# Substitutions in a minibinder against a cyanobacterial helix-turn-helix regulator

The target was a helix-turn-helix transcriptional regulator from Cyanophyceae, or possibly one domain of it. Its binding site was largely helical, with aliphatic and aromatic side chains alongside polar and charged ones.

Target sequence: MVEIAKVINISPTYFASLFKRATGISPHQYVIKQRVERAKMLLSKTDLAIANIALELGFSSQSHLTQQFKRFTGMTPKQVRPSS

Starting minibinder, 93 residues: SEEQIEKLFEKAEKAENPEEIAFILFAIVLLIYLPKILKYGKTRKELKKVRKAAKKKMKKAYRKIVELINKIESGKMSKEEAIKEFRKFLKSQ

This is the structural model for those sequences.
Amino acid sequence: MVEIAKVINISPTYFASLFKRATGISPHQYVIKQRVERAKMLLSKTDLAIANIALELGFSSQSHLTQQFKRFTGMTPKQVRPSS
Amino acid sequence: SEEQIEKLFEKAEKAENPEEIAFILFAIVLLIYLPKILKYGKTRKELKKVRKAAKKKMKKAYRKIVELINKIESGKMSKEEAIKEFRKFLKSQ
């Protein structure tokens, strides 16, 4: 994001402000949202442990993934995974 | 400039994750429309009309970005197809 703002000769702060005004969320929140979408995909399509999904996608911990996942989807990773 | 826009499209084609593609496409939109929103030197009436039109086109463009990124993430569209579609969208505006 910082590199991209530099390419178009505006400050990263101004870029982030315009992005948030246009999309409703900051660039940082958008990255986290995209990581949550990837986690949803892995939860439904694989048997990877939730802790491993968190590390693979760049969350600092399983707890961090769980917090952000619930924030964006309303459910925890355990709740969305099939009961078996 | 057209040169900067093409350089940014090349960056988008090399980007591996959807959020980076989204940021690059948004930067392209800003290059095209932000100067029109900030422009001076026209009559007050013409300036308002140009700014309003540019804001409308920016809004449509970011909605298109969101649509295309969602398709990439759901597997409905490849990255390459999405970037080509966005180029076509911009030319039609």

All structures and binding effects described here were computed rather than measured. In each round, a script applied substitutions to the current lead, the best design up to that point, and the variant was compared with it.

## Round 1: Pro18→Arg + Leu34→Ile + Tyr62→Phe

In the binder's second helix, Pro18 grazed target Gln34 and Arg38, and Leu34 rested against target Leu18. Tyr62, in the third helix, met target Ala22. Predicted binding was far weaker with the three substitutions. The variant could not be placed reliably on the target, and the loss could not be assigned to any one change.

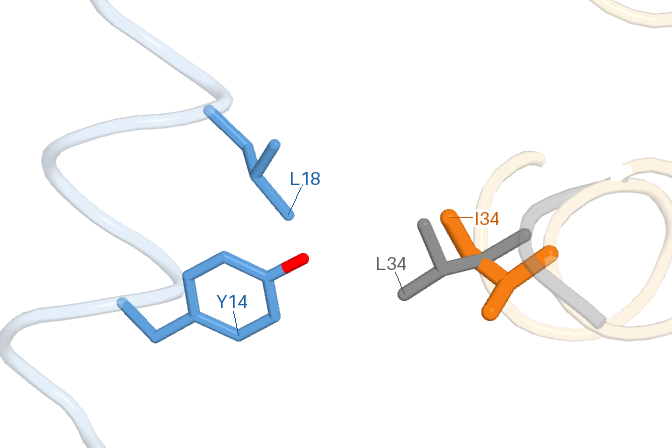
Leu34→Ile near target Tyr14 and Leu18, with the variant laid onto the earlier pose; in the close-ups, old side chains are gray, new ones orange and target residues blue. Here and below, any dashes link polar atoms that lie close in one sampled model; only those that persist from model to model count as bonds in the text.

## Round 2: Lys11→Met

Lys11, in the binder's first helix, had no persistent contact with the target. Methionine gave higher predicted affinity, and the variant became the current lead. Met11 lay against target Ile4, while binder Lys7 gained contact with target Val7 and binder Phe23 lost target Met1. A flexible nonpolar side chain plausibly suited this aliphatic patch better than a charged one.

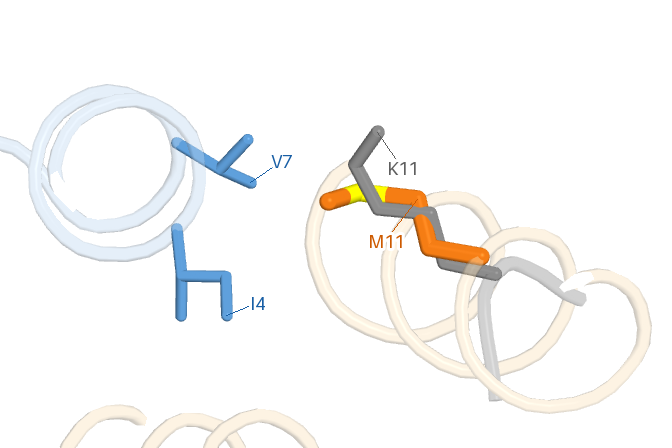
Lys11→Met with target Ile4 and Val7.

## Round 3: Ala22→Gly

The binder's Ala22, in the second helix, sat against target Tyr30. The glycine variant underperformed severely in silico and had no dependable binding orientation. Removing the methyl group probably cost both a snug contact with the ring and some helical stability.

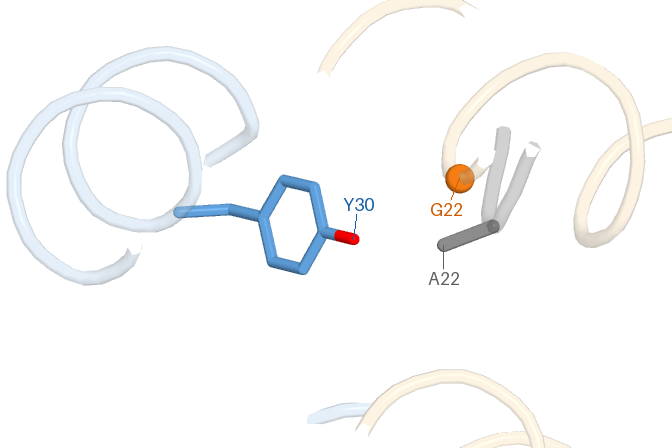
Ala22→Gly beside target Tyr30.

## Round 4: Phe26→Met

One turn further along, binder Phe26 nestled among target Phe15, Leu18, Phe19 and Ala22. Predicted affinity was much lower with methionine, and no convincing complex emerged. Although hydrophobic, methionine lacks the broad, rigid ring that this partly aromatic surface seemed to need.

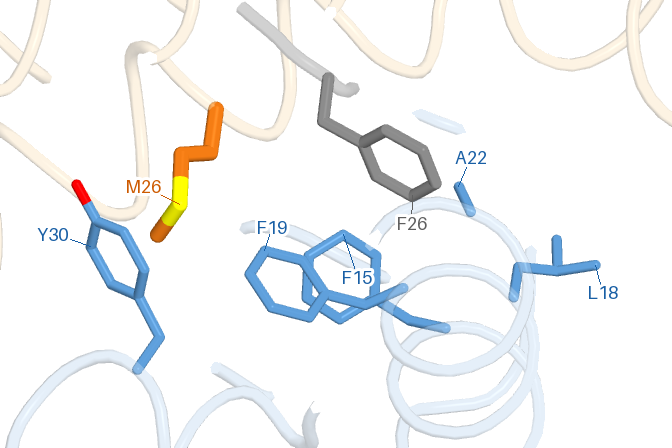
Phe26→Met with target Phe15, Leu18, Phe19, Ala22 and Tyr30.

## Round 5: Leu31→Ala + Tyr62→Val + Glu73→Thr

Leu31, in the binder's second helix, contacted target Ile8. From the third helix, Tyr62 now only brushed target Ala22, and Glu73 skimmed target Gln34 and Met41. Predicted binding was improved, and all three substitutions were carried forward.

Ala31 scarcely reached Ile8, but Val62 settled against target Ala22, and Thr73 formed a hydrogen bond with target Gln34 and leaned on Glu37. Binder Phe23 also gained target Phe15. Removing a negative charge near Glu37 may have helped, as may a closer fit of smaller side chains, but these effects were not separated.

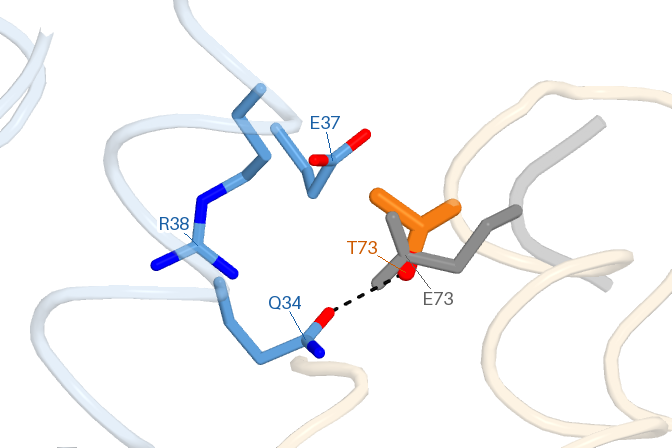
Glu73→Thr with target Gln34, Glu37 and Arg38.

## Round 6: Ala27→Ile

Ala27, in the binder's second helix, lay against target Ile8. Isoleucine was predicted to be very harmful, leaving the binder's placement uncertain. A space that fitted a methyl group probably had no room for a bulky, branched side chain, however hydrophobic its surroundings.

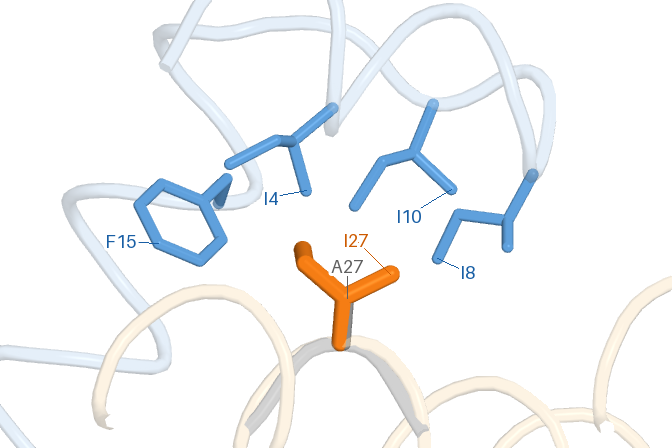
Ala27→Ile among target Ile4, Ile8, Ile10 and Phe15.

## Round 7: Thr73→Val

Binder Thr73 was hydrogen-bonded to target Gln34 and touched Glu37. With valine, similar in shape but lacking the hydroxyl, predicted binding was essentially unchanged, so threonine stayed. Val73 kept the Glu37 contact, and packing appeared between binder Gln4 and target Val7 and between binder Pro18 and target Arg38. The hydrogen bond apparently contributed little, or these gains offset its loss.

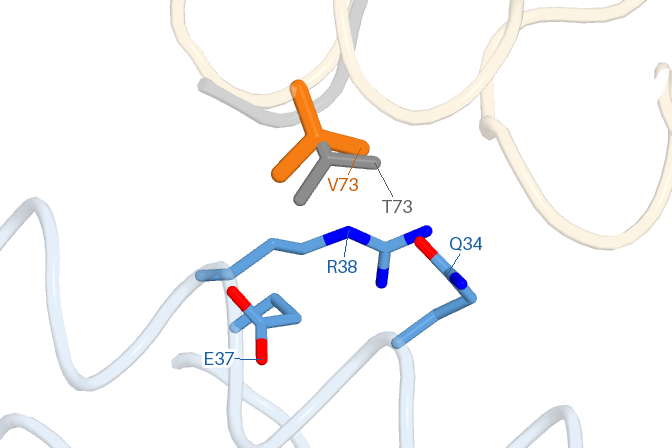
Thr73→Val with target Gln34, Glu37 and Arg38.

## Round 8: Pro18→Asn

Binder Pro18 made only glancing contact with target Gln34 and Arg38. Asparagine was predicted to be harmless, but offered no advantage and was not kept. It touched the same residues just as lightly, suggesting a peripheral position where the proline ring was dispensable.

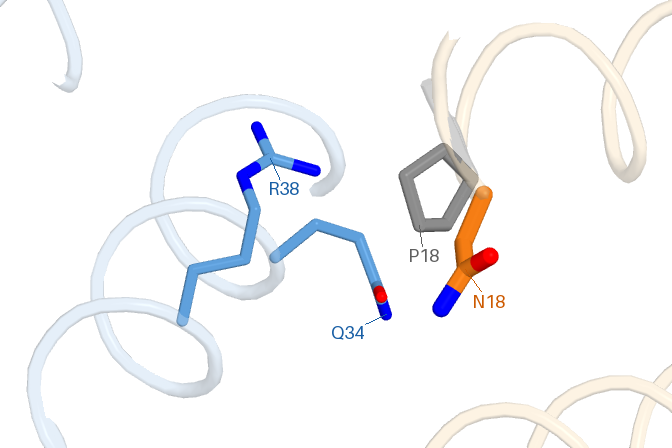
Pro18→Asn near target Gln34 and Arg38.

## Round 9: Phe26→Thr

In the current lead, Phe26 still covered target Phe15, Leu18, Phe19 and Ala22. Threonine sharply reduced predicted binding. It reached both phenylalanines but lost Leu18 and Ala22, so the small polar side chain probably left much of this hydrophobic patch unfilled.

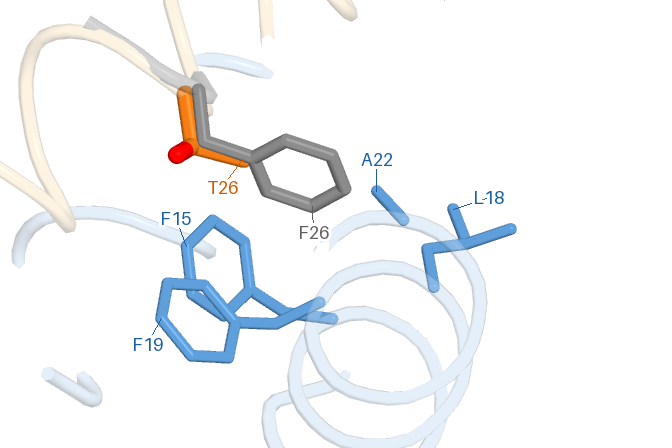
Phe26→Thr with target Phe15, Leu18, Phe19 and Ala22.

## Round 10: Phe26→Trp

Tryptophan was next placed at binder position 26, where phenylalanine spanned that same patch. Predicted affinity was about the same, and the current lead was retained. Trp26 preserved the contacts with target Phe15, Leu18, Phe19 and Ala22. Set beside methionine and threonine, this suggested a need for a large aromatic ring, with some latitude in its shape.

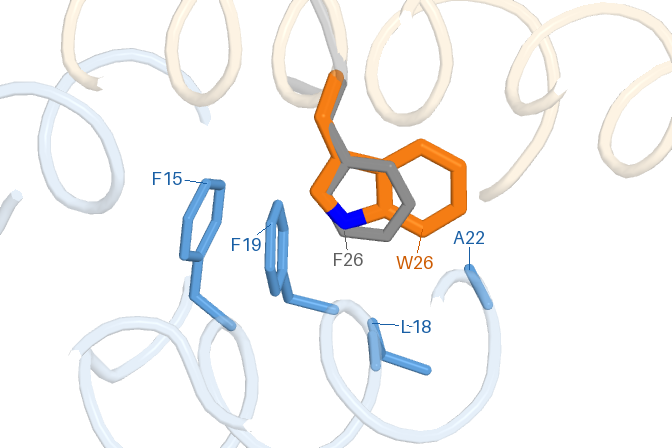
Phe26→Trp with target Phe15, Leu18, Phe19 and Ala22.

## Round 11: Glu19→Lys + Phe23→Val + Gly75→Pro

In the binder's second helix, Glu19 formed a salt bridge with target Arg38 and lay along Tyr30, Val31 and Gln34, while Phe23 engaged target Phe15, Phe19, Pro27, Tyr30 and Val31. Gly75, in a binder loop, grazed target Met41. The combination was predicted to be highly harmful and yielded no reliable complex. Charge reversal, loss of aromatic bulk and a constrained loop were all possible causes.

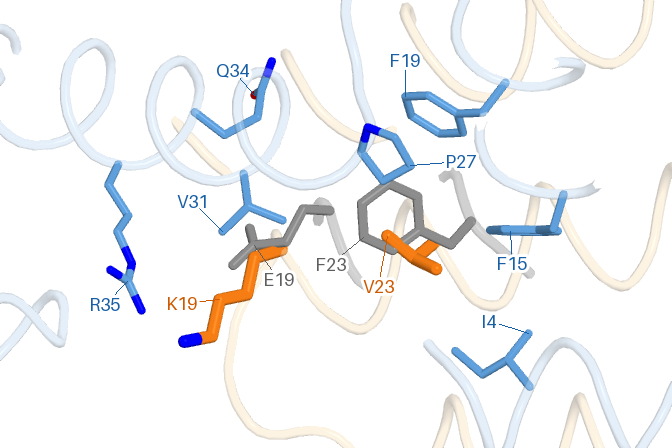
Phe23→Val + Glu19→Lys with target Ile4, Phe15, Phe19, Pro27, Val31, Gln34 and Arg35.

## Round 12: Leu47→Gly

Leu47, in the binder's third helix, made no consistent contact with the target. The glycine variant outperformed the current lead in silico and replaced it. Gly47 did not engage the target either, so the contacts left this gain unexplained.

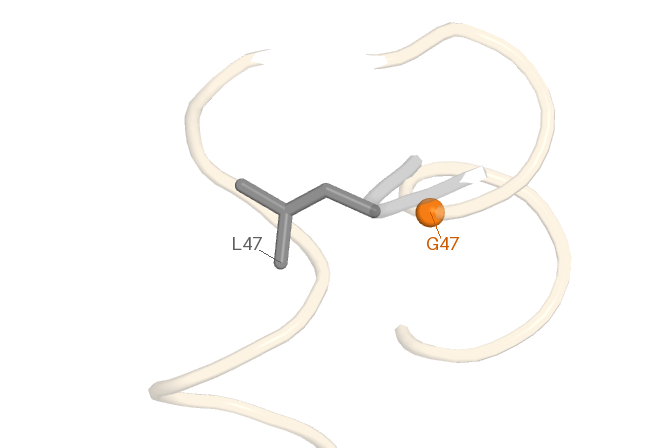
Leu47→Gly, with no target residue close enough to be drawn.

## Round 13: Glu20→Ile + Ile24→Leu + Leu38→Ile

Along the binder's second helix, Ile24 pressed against target Ile4, Glu20 brushed the same residue, and Leu38 just reached target Tyr14. Predicted binding was little changed, and the substitutions were dropped. Ile20 and Leu24 reproduced their predecessors' contacts, whereas Ile38 had no lasting partner, and binder Met11 lost target Ile4 and Val7. These margins of the interface appeared tolerant of rearrangement.

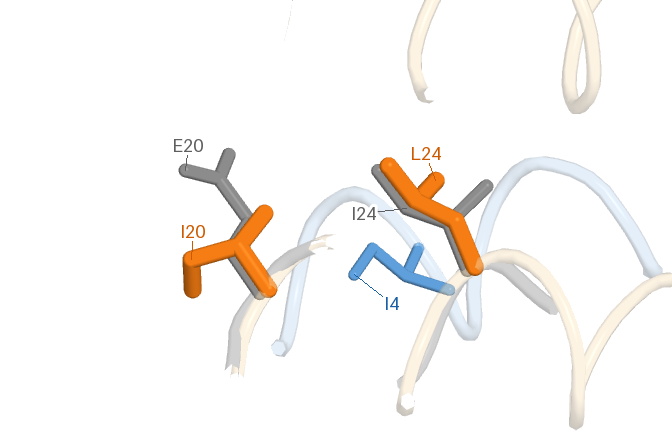
Ile24→Leu + Glu20→Ile beside target Ile4.

## Round 14: Glu19→Lys

Binder Glu19, which paired with target Arg38 and contacted Tyr30, Val31 and Gln34, was now changed alone. Much weaker predicted binding followed. Lys19 kept Tyr30 and Val31 but lost Gln34 and the salt bridge, and binder Met11 lost target Glu3. Exchanging attraction to Arg38 for repulsion was the likely cause. This substitution could have accounted for round 11, although that did not show its companions there to be harmless.

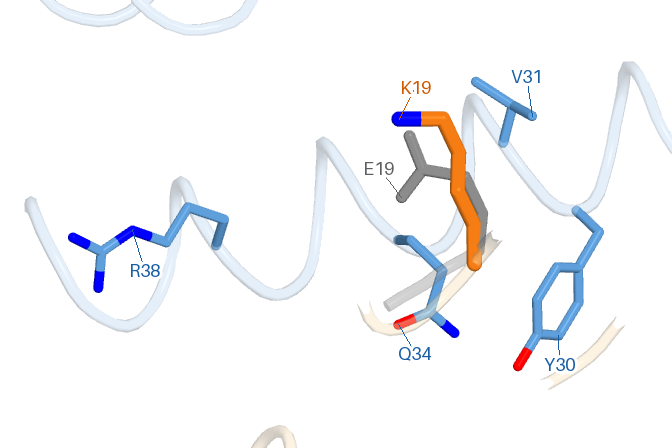
Glu19→Lys with target Tyr30, Val31, Gln34 and Arg38.

## Round 15: Phe23→Ile + Leu30→Glu + Leu34→His

Binder Phe23 bridged target Phe15, Phe19, Pro27, Tyr30 and Val31. On the same helix, Leu30 met target Ile8, Phe15 and Leu18, and Leu34 lightly touched target Tyr14 and Leu18. Predicted affinity was far lower for this variant.

Ile23 contacted only target Ile4, Phe15 and Phe19, and Glu30 kept only Leu18. His34 hydrogen-bonded to Tyr14 and rested on Leu18. Elsewhere, binder Ala27 gained target Phe15, while binder Met11 and Val62 lost target Val7 and Ala22, respectively. Losing a ring and placing a carboxylate against nonpolar residues probably outweighed the new contacts, though neither change was tested alone.

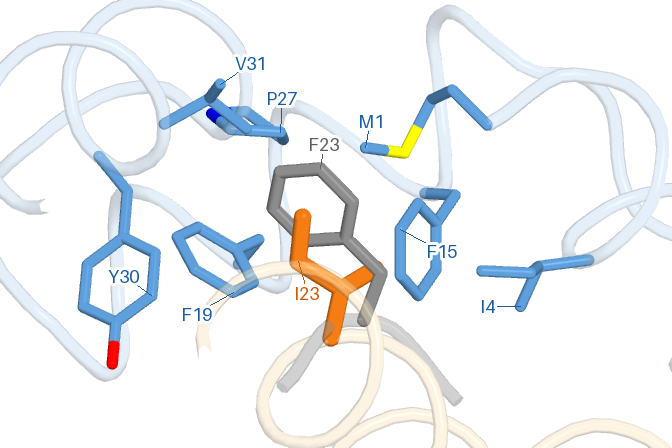
Phe23→Ile with target Met1, Ile4, Phe15, Phe19, Pro27, Tyr30 and Val31.

## Round 16: Lys7→Gly

Lys7, in the binder's first helix, lay against target Val7. Glycine left predicted binding about the same and was not adopted. The Val7 contact disappeared, as did those of binder Met11 with target Glu3, Ile4 and Val7. As in round 13, Met11's packing seemed expendable, which cast doubt on it as the whole explanation for round 2.

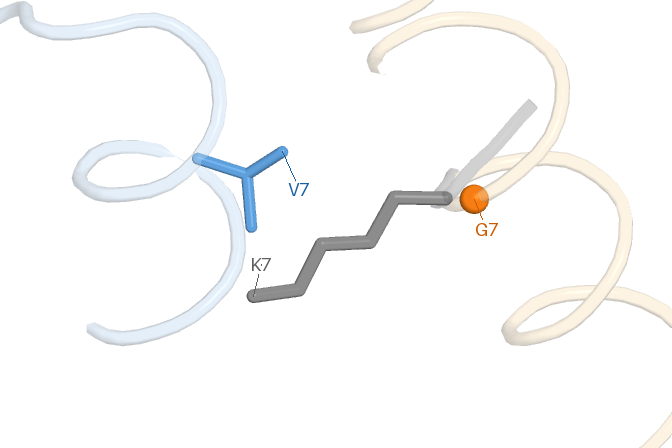
Lys7→Gly beside target Val7.

## The final design: Lys11→Met + Leu31→Ala + Leu47→Gly + Tyr62→Val + Glu73→Thr

The best design came from round 12 and included the substitutions of rounds 2 and 5. Its predicted binding was far stronger than that of the starting design, and its interface was modelled with confidence.

Final sequence: SEEQIEKLFEMAEKAENPEEIAFILFAIVLAIYLPKILKYGKTRKEGKKVRKAAKKKMKKAVRKIVELINKITSGKMSKEEAIKEFRKFLKSQ

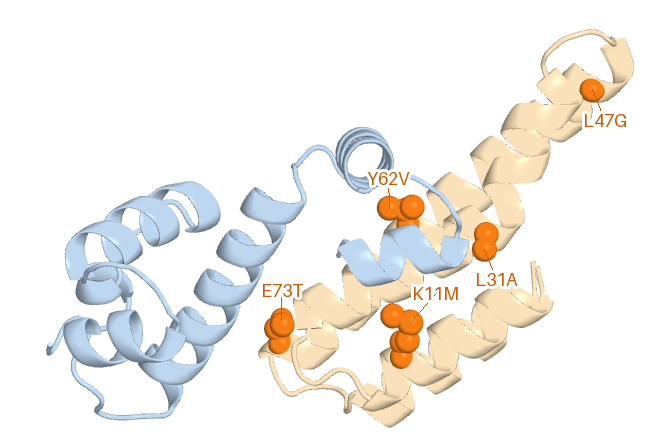
The whole final complex, with the target pale blue, the binder pale orange and side chains that differ from the start as orange spheres.

The predictions favored methionine over lysine at binder position 11, the combination of Ala31, Val62 and Thr73, and, for no evident reason, Gly47. Binder positions 7, 18 and 73 each tolerated a replacement, as did 20, 24 and 38 together.

Above all, the predictions favored an interface carried by the binder's second helix. It called for glutamate at 19, opposite target Arg38, and a large aromatic residue at 26, over target Phe15, Leu18, Phe19 and Ala22. Alanine suited positions 22 and 27, against target Tyr30 and Ile8, respectively. Binder Phe23 and Leu30 also appeared worth keeping for their hydrophobic packing, although they were changed only in combinations. The changes to avoid were a positive charge at 19, glycine at 22, a nonaromatic residue at 26, branched bulk at 27 and, less certainly, a smaller side chain at 23 or a charge at 30.